A glutamine juts from a helix of our target, a PqqD family protein from Bacillota, with a hydrophobic patch to one side and acidic residues to the other.

Target sequence: MYKLNSNFKVDYVGSQIYLRSNSSINGQAVLLNESSQLIVKLLEIGADINQLAQALAKEYALELQDAKSDILDFVQELMEAGLVEALD

Starting antibody Fv: VH: QVQLVQSGGGLVQPGGSLRVSCAASGFKLQYFWMDWVRQAPGKGFEWVGRSKSVVHGYTTEYAASVRGRFTISRHTSEDLLYLELNTVKTEDTAVYFCARNQRFSFFGDKKSRYLDIWGQGTMVTVSS VL: DIQMTQSPSSVSASVGDRVIITCRASQGISDALAWYQQKPGRAPRLLIYDASSLQSGVPSRFSGRGSGTEFTLTINSLQPEDFATYYCQQSYSSLYTFGGGTKVEIK

Modelled complex:
Amino acid sequence: MYKLNSNFKVDYVGSQIYLRSNSSINGQAVLLNESSQLIVKLLEIGADINQLAQALAKEYALELQDAKSDILDFVQELMEAGLVEALD
Amino acid sequence: QVQLVQSGGGLVQPGGSLRVSCAASGFKLQYFWMDWVRQAPGKGFEWVGRSKSVVHGYTTEYAASVRGRFTISRHTSEDLLYLELNTVKTEDTAVYFCARNQRFSFFGDKKSRYLDIWGQGTMVTVSS
Amino acid sequence: DIQMTQSPSSVSASVGDRVIITCRASQGISDALAWYQQKPGRAPRLLIYDASSLQSGVPSRFSGRGSGTEFTLTINSLQPEDFATYYCQQSYSSLYTFGGGTKVEIK
Repeated sequence: MYKLNSNFKVDYVGSQIYLRSNSSINGQAVLLNESSQLIVKLLEIGADINQLAQALAKEYALELQDAKSDILDFVQELMEAGLVEALD
Repeated sequence: QVQLVQSGGGLVQPGGSLRVSCAASGFKLQYFWMDWVRQAPGKGFEWVGRSKSVVHGYTTEYAASVRGRFTISRHTSEDLLYLELNTVKTEDTAVYFCARNQRFSFFGDKKSRYLDIWGQGTMVTVSS
Repeated sequence: DIQMTQSPSSVSASVGDRVIITCRASQGISDALAWYQQKPGRAPRLLIYDASSLQSGVPSRFSGRGSGTEFTLTINSLQPEDFATYYCQQSYSSLYTFGGGTKVEIK
């Protein structure tokens, strides 16, 4: 199970949605595209890789294996940036 | 402070085996891809292999020159990374480095990955 | 495999000099290039990633340029602590390859 780190929040600036962090040297807000917004919302409450992949595949009519590949890459990026942690 | 501290290595005969260890501190090893890179005496660097993170189930990749002979593994609860060198050859003589592999771009940019933190290196000598 | 060719193999320079090191790739690698500094008996240190982005803690006298097949590392005002060997490395392929290195010696 993976969950968004509590030190990061989803911010709204006008019609745009950002992920904001307190710990990044390279800036604290990242503009979320539509697919990233969907996945980040699920990570706020917690989800495993299969749940994230199923949600992405359903929303964008993707094959589950392609969605899983995208989810693995995205969660890896978030984890390296300190935005997501693994829960046991 | 983020660092990688290596141990093991030493002298081994051709056909033999040994293990090099790499300990992480200041970060959780399970969250990062980890690479092994070697440097033969007086030479440049050769990439050896990689262990991906918990997200990828710790899957591994190897250079052709070592595939089938070397094994990368982890002790995840202890933040330890291992390189097991088996059926060694004299051309395996080198300093072996572990290195943390990460991407620096944030969201939407599929930039490449790089080796940002390196261990101090461990000398492995394969000699009769 | 993507071959990386560095030049020069060595350079002798004085404190305060500008030093330029060149790295060529055998095929286009976009900006997927890193530069490392290695002092004798030590581990490499990442200086530049994505061809031109300066790693945290690296002095601003270091800079990188290039895209495609040709890349440069520039040291704008050589300091005594910059005596080292410098390596480029491509990350375009998952099979990382390194340049042969450039040894910078201080007169």

Every structure here is computed, and each effect on binding is a judgement of a modelled interface, not a measurement. Numbering is sequential along each chain.

That glutamine, Q76, hydrogen-bonds with heavy-chain S53 and the backbone of heavy-chain Y31. CDR-H2 covers the target's hydrophobic Y2, L72 and M79, while CDR-H3 forms salt bridges with its D73, E77 and E80.

What happens with heavy-chain W33->N, V55->W and R103->D, plus light-chain Y49->N? W33 grazes target Q76, V55 sits on the hydrophobic patch, R103 bonds with target E77 and E80, and Y49 has no lasting contact.

Prediction: The variant is severely damaging in silico, with no reliable pose. Crowding by tryptophan or repulsion of aspartate could contribute, but the changes cannot be separated.

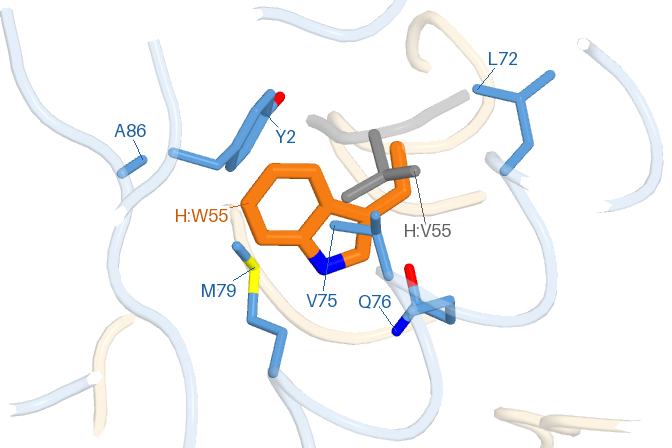
Heavy-chain V55->W is overlaid on the earlier pose, old side chain gray and new orange, with target residues including Y2, L72 and M79 in blue. These views use one predicted model apiece and draw its polar contacts as dashes; some don't hold up in repeat predictions, and the text doesn't count them.

What about heavy-chain F106->H, at a CDR-H3 position without steady target contact?

Prediction: It is predicted to be tolerated. Histidine also finds no steady partner, and the starting design remains the current lead.

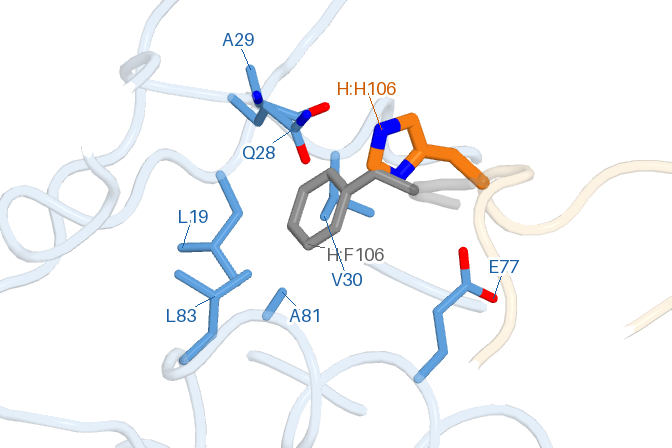
Heavy-chain F106->H appears with target Q28, V30 and L83.

Heavy-chain H56, in CDR-H2, rests against target Q76. How does H56->F fare?

Prediction: It outperforms in silico and becomes the current lead. Phenylalanine keeps Q76 and adds target L72, a leucine that probably suits its larger, nonpolar ring.

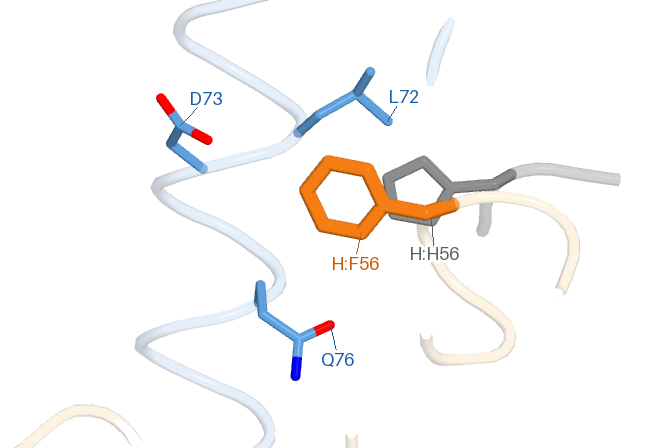
Heavy-chain H56->F is shown with target L72, D73 and Q76.

Nearby, heavy-chain S53 hydrogen-bonds to target Q76. What does S53->N do?

Prediction: Predicted affinity falls steeply, and no dependable pose emerges. Asparagine can hydrogen-bond too, but may be too long for this spot.

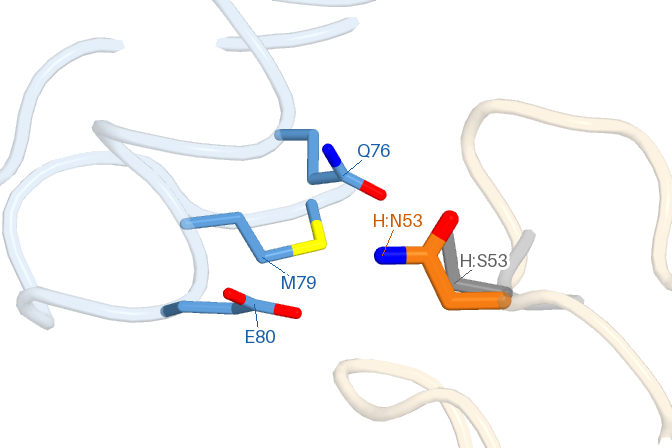
Heavy-chain S53->N appears with target Q76, M79 and E80.

And heavy-chain Y31->D, in CDR-H1? Besides bonding to target Q76, Y31 lies against M79 and E85 and hydrogen-bonds to the A86 backbone.

Prediction: Modelled binding is about the same, and the current lead stays. Aspartate retains only Q76 and M79, suggesting that the other contacts are dispensable here.

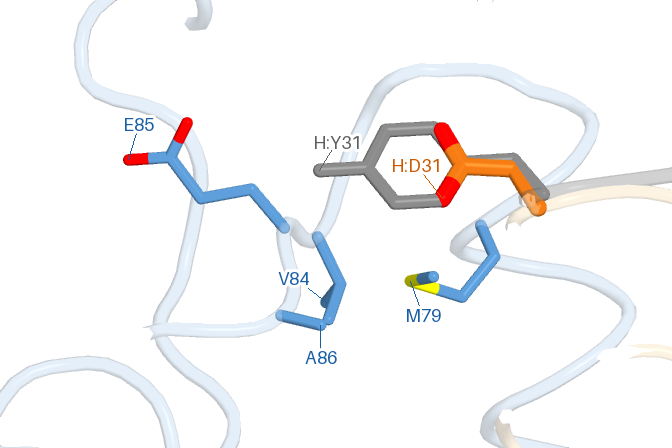
Heavy-chain Y31->D is drawn with target M79, E85 and A86.

What if heavy-chain Y31->Q comes with W33->Y, N101->Y and Q102->S? Y31 has the contacts just described, W33 brushes target Q76, and N101 and Q102, in CDR-H3, skim target E80.

Prediction: The variant underperforms greatly in silico and cannot be placed reliably. Lightly touching residues may help shape the loops, though no single change can be blamed.

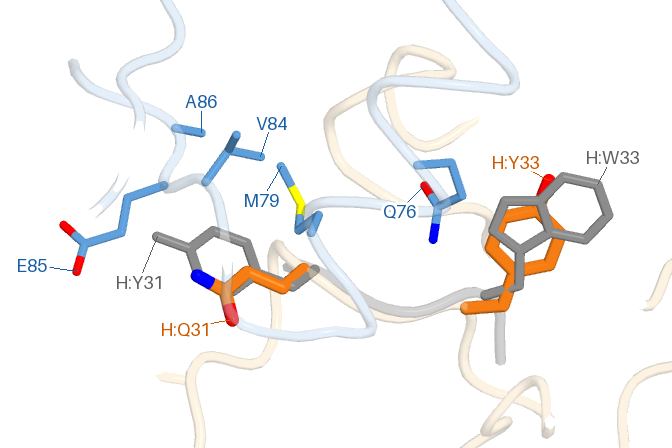
Heavy-chain Y31->Q and W33->Y appear with target Q76, M79 and A86.

How about heavy-chain F32->Y with R103->L? In the current lead, F32 leans on target E80, and R103 bonds to E80 through its own backbone.

Prediction: The pair is predicted to be advantageous, and both are carried forward. The E80 contacts survive, and leucine lies against target E77. Position 103 apparently needs no positive charge, though either change could supply the gain.

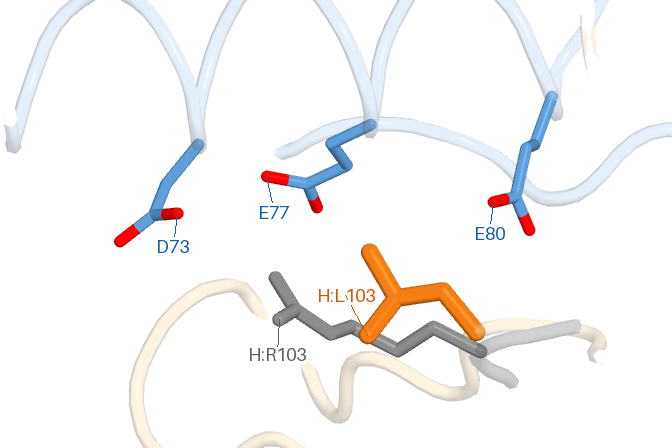
Heavy-chain R103->L is shown with target D73, E77 and E80.

Heavy-chain R113, also in CDR-H3, forms a salt bridge with target E80. What follows from R113->Y?

Prediction: The variant is predicted to bind far more weakly. Tyrosine only grazes target D73, which heavy-chain K111 now contacts too. Losing the charge pair is the likely cost.

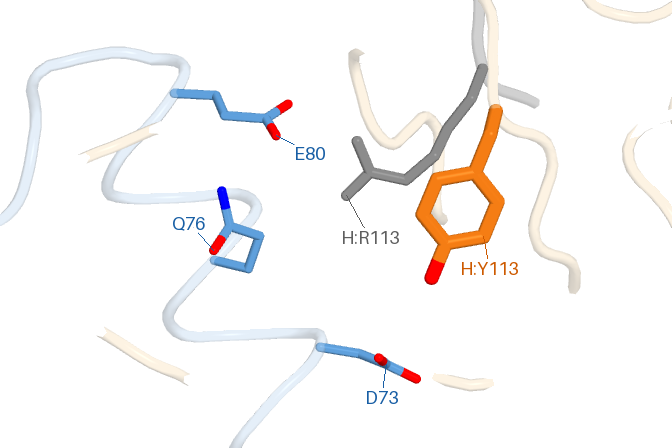
Heavy-chain R113->Y appears with target D73, Q76 and E80.

What if heavy-chain R113->Y is paired with V54->I? R113 bridges to target E80, and V54, in CDR-H2, touches target M79.

Prediction: Computed affinity falls sharply, with no trustworthy pose. Removing the arginine could suffice to explain this, so we learn little about isoleucine.

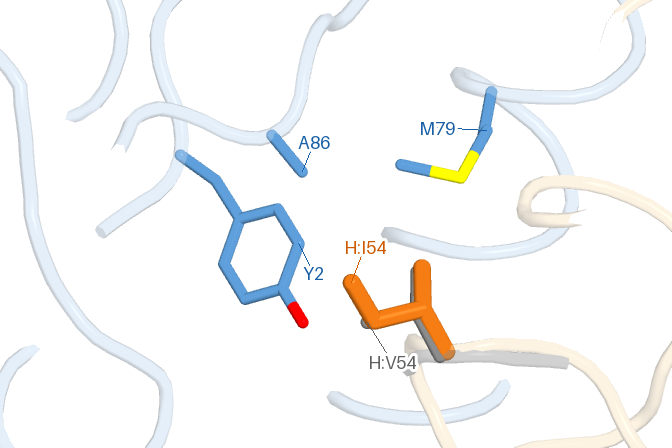
Heavy-chain V54->I is overlaid on the earlier pose with target Y2, M79 and A86.

How do heavy-chain Y32->K, V55->M, Q102->D and F107->V act together? Y32 touches target E80 and Q102 hydrogen-bonds to it; V55 nestles among target Y2, L72, V75, Q76 and M79; F107 brushes target Y18 and L31.

Prediction: They are predicted to be highly damaging. K32 gains a salt bridge to E80, but the pose shifts: M55 lacks the L72 and M79 contacts, V107 grazes target N33, and heavy-chain Y31 loses its hydrogen bonds. D102 sits near target E77, so repulsion may contribute.

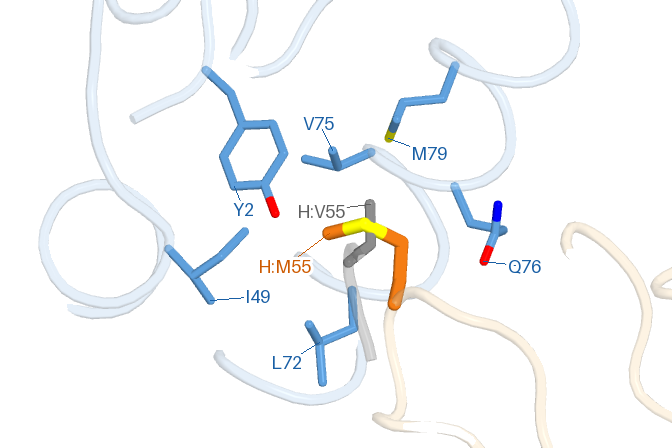
Heavy-chain V55->M is drawn with target Y2, L72, V75 and M79.

What does heavy-chain V55->I do alone, adding one carbon within that same hydrophobic patch?

Prediction: Predicted affinity falls a long way. Isoleucine keeps valine's contacts and reaches target I49, and heavy-chain Y32 gains a bond to the target's E80 backbone. However, heavy-chain V54 loses target M79, and heavy-chain Y31 its bond to A86. Extra bulk may displace these neighbours, but the contacts do not fully explain so large a drop.

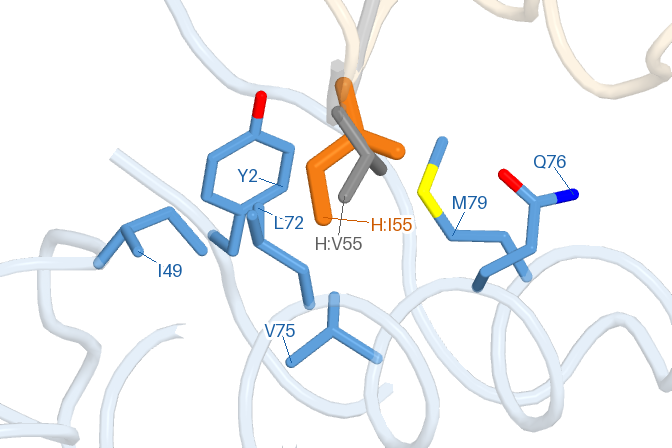
Heavy-chain V55->I appears with target Y2, I49, L72 and M79.

What of heavy-chain Y32->S, V55->D, L103->Q and F107->L? On the target, Y32 meets E80, V55 the hydrophobic patch, L103 both E77 and E80, and F107, faintly, Y18 and L31.

Prediction: This variant underperforms badly in silico, and its placement is uncertain. Burying aspartate among nonpolar residues is one plausible cause.

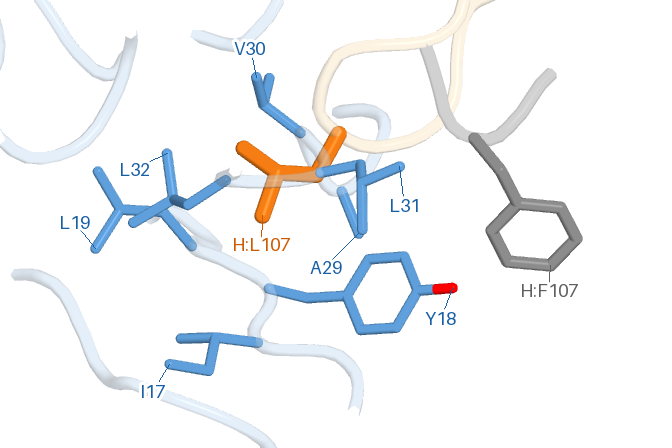
Heavy-chain F107->L is overlaid on the earlier pose with target Y18, V30 and L31.

Heavy-chain W33 skims target Q76, and heavy-chain Q102 hydrogen-bonds to target E80. Where do W33->T and Q102->I take us?

Prediction: The variant is predicted to bind more weakly. Threonine has no steady contact, and isoleucine touches E80 without bonding. Contacts rearrange elsewhere, and heavy-chain R113 loses its salt bridge, so E80 may be left short of polar partners.

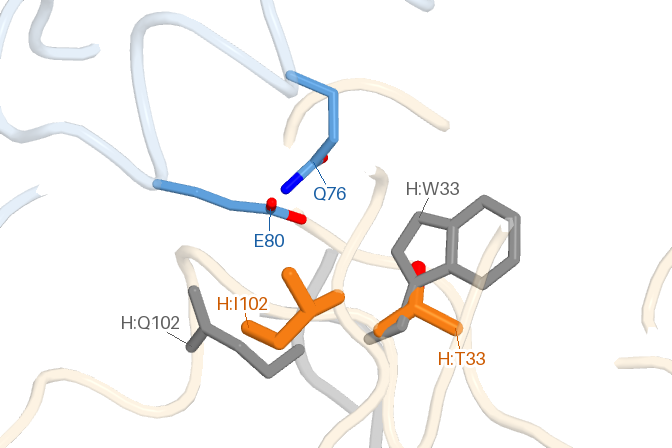
Heavy-chain Q102->I and W33->T are shown with target Q76 and E80.

What would you expect from heavy-chain W33->Y, N101->D, F104->Y and R113->K? The first three lightly touch target Q76, E80 and Q28 respectively, while R113 pairs with E80.

Prediction: The set is predicted to be very damaging, and no convincing pose results. Keeping a positive charge at 113 is not enough in this combination, perhaps because an acid is introduced near E80.

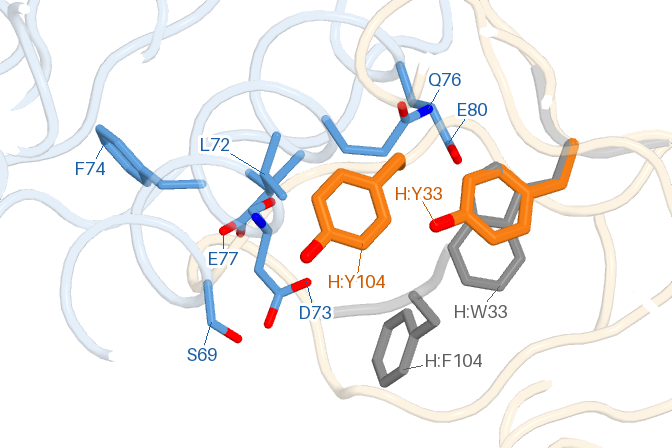
Heavy-chain F104->Y and W33->Y are overlaid on the earlier pose with target D73, Q76, E77 and E80.

And from heavy-chain Q30->K, Y31->N, V54->I and D116->T? Q30 and D116 have no lasting target contact, Y31 engages target Q76, M79 and A86, and V54 touches M79.

Prediction: Predicted affinity rises, and this variant becomes the current lead. I54 spans M79 and A86, N31 keeps Q76 and M79, K30 brushes A86, and T116 has no steady contact. Broader hydrophobic coverage may help, but the credit belongs to the group.

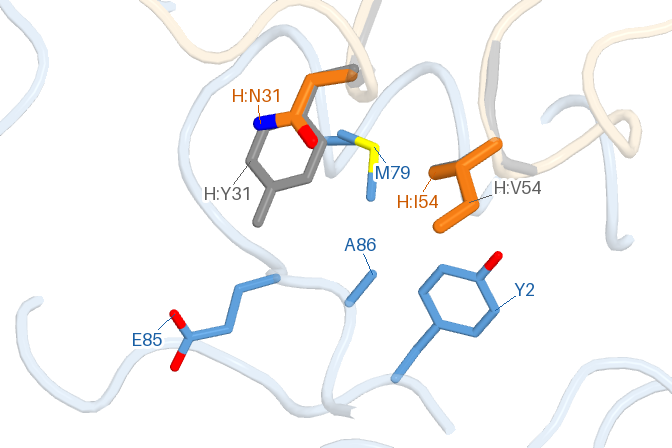
Heavy-chain Y31->N and V54->I appear with target Y2, M79 and A86.

In this new setting, heavy-chain R113 still pairs with target E80. How does R113->Y behave here?

Prediction: Binding is predicted to be much weaker, so arginine stays. Tyrosine hydrogen-bonds to target D73 and leans on Q76, but the pose moves, and heavy-chain I54 leaves M79 and A86. The new contacts seem unable to replace the salt bridge.

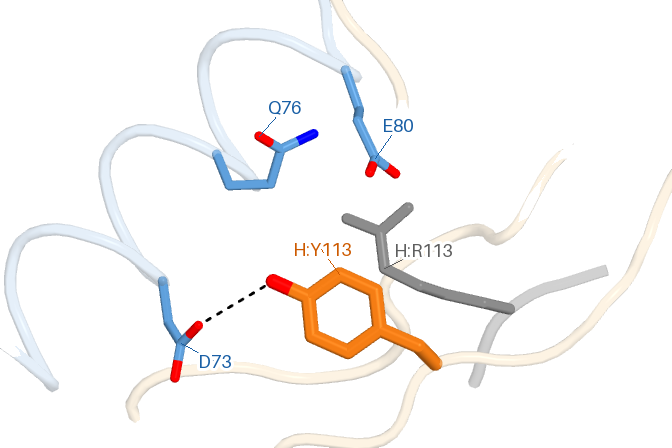
Heavy-chain R113->Y is drawn with target D73, Q76 and E80.

The best design carries heavy-chain Q30->K, Y31->N, F32->Y, V54->I, H56->F, R103->L and D116->T. It far outperforms the start in silico, with a confidently modelled interface.

Final sequence: VH: QVQLVQSGGGLVQPGGSLRVSCAASGFKLKNYWMDWVRQAPGKGFEWVGRSKSIVFGYTTEYAASVRGRFTISRHTSEDLLYLELNTVKTEDTAVYFCARNQLFSFFGDKKSRYLTIWGQGTMVTVSS VL: DIQMTQSPSSVSASVGDRVIITCRASQGISDALAWYQQKPGRAPRLLIYDASSLQSGVPSRFSGRGSGTEFTLTINSLQPEDFATYYCQQSYSSLYTFGGGTKVEIK

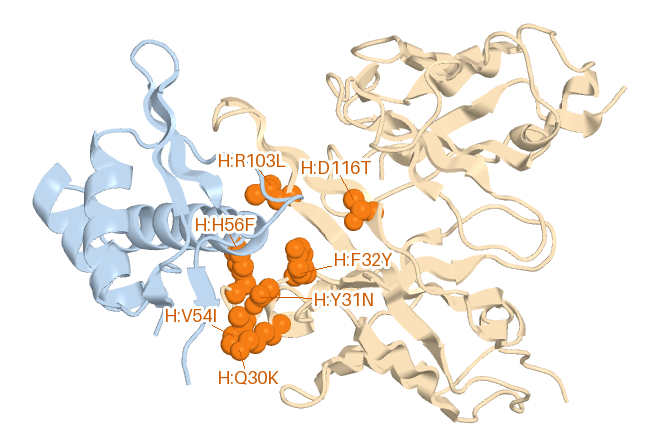
The final complex shows the target in pale blue, the binder in pale orange and the changed side chains as orange spheres.

So what does this target want? On its hydrophobic patch, the predictions favor closely fitted nonpolar side chains: heavy-chain I54 against target M79 and A86, a compact valine at heavy-chain 55, and heavy-chain F56 against target L72. For target Q76, they favor hydrogen bonds from the small heavy-chain S53 and the backbone of heavy-chain 31, whose side chain can vary.

On the acidic side, they favor heavy-chain R113 paired with target E80, which also meets an aromatic ring at heavy-chain 32 and the backbone of heavy-chain L103. Target E77 takes packing from L103, a hydrogen bond from heavy-chain S105 and a salt bridge from heavy-chain K111, while heavy-chain F107 rests on target Y18.

The predictions argue against enlarging heavy-chain 53 or 55, against trading R113 for tyrosine and, less certainly, against adding acids near target E77 and E80 or within the hydrophobic patch.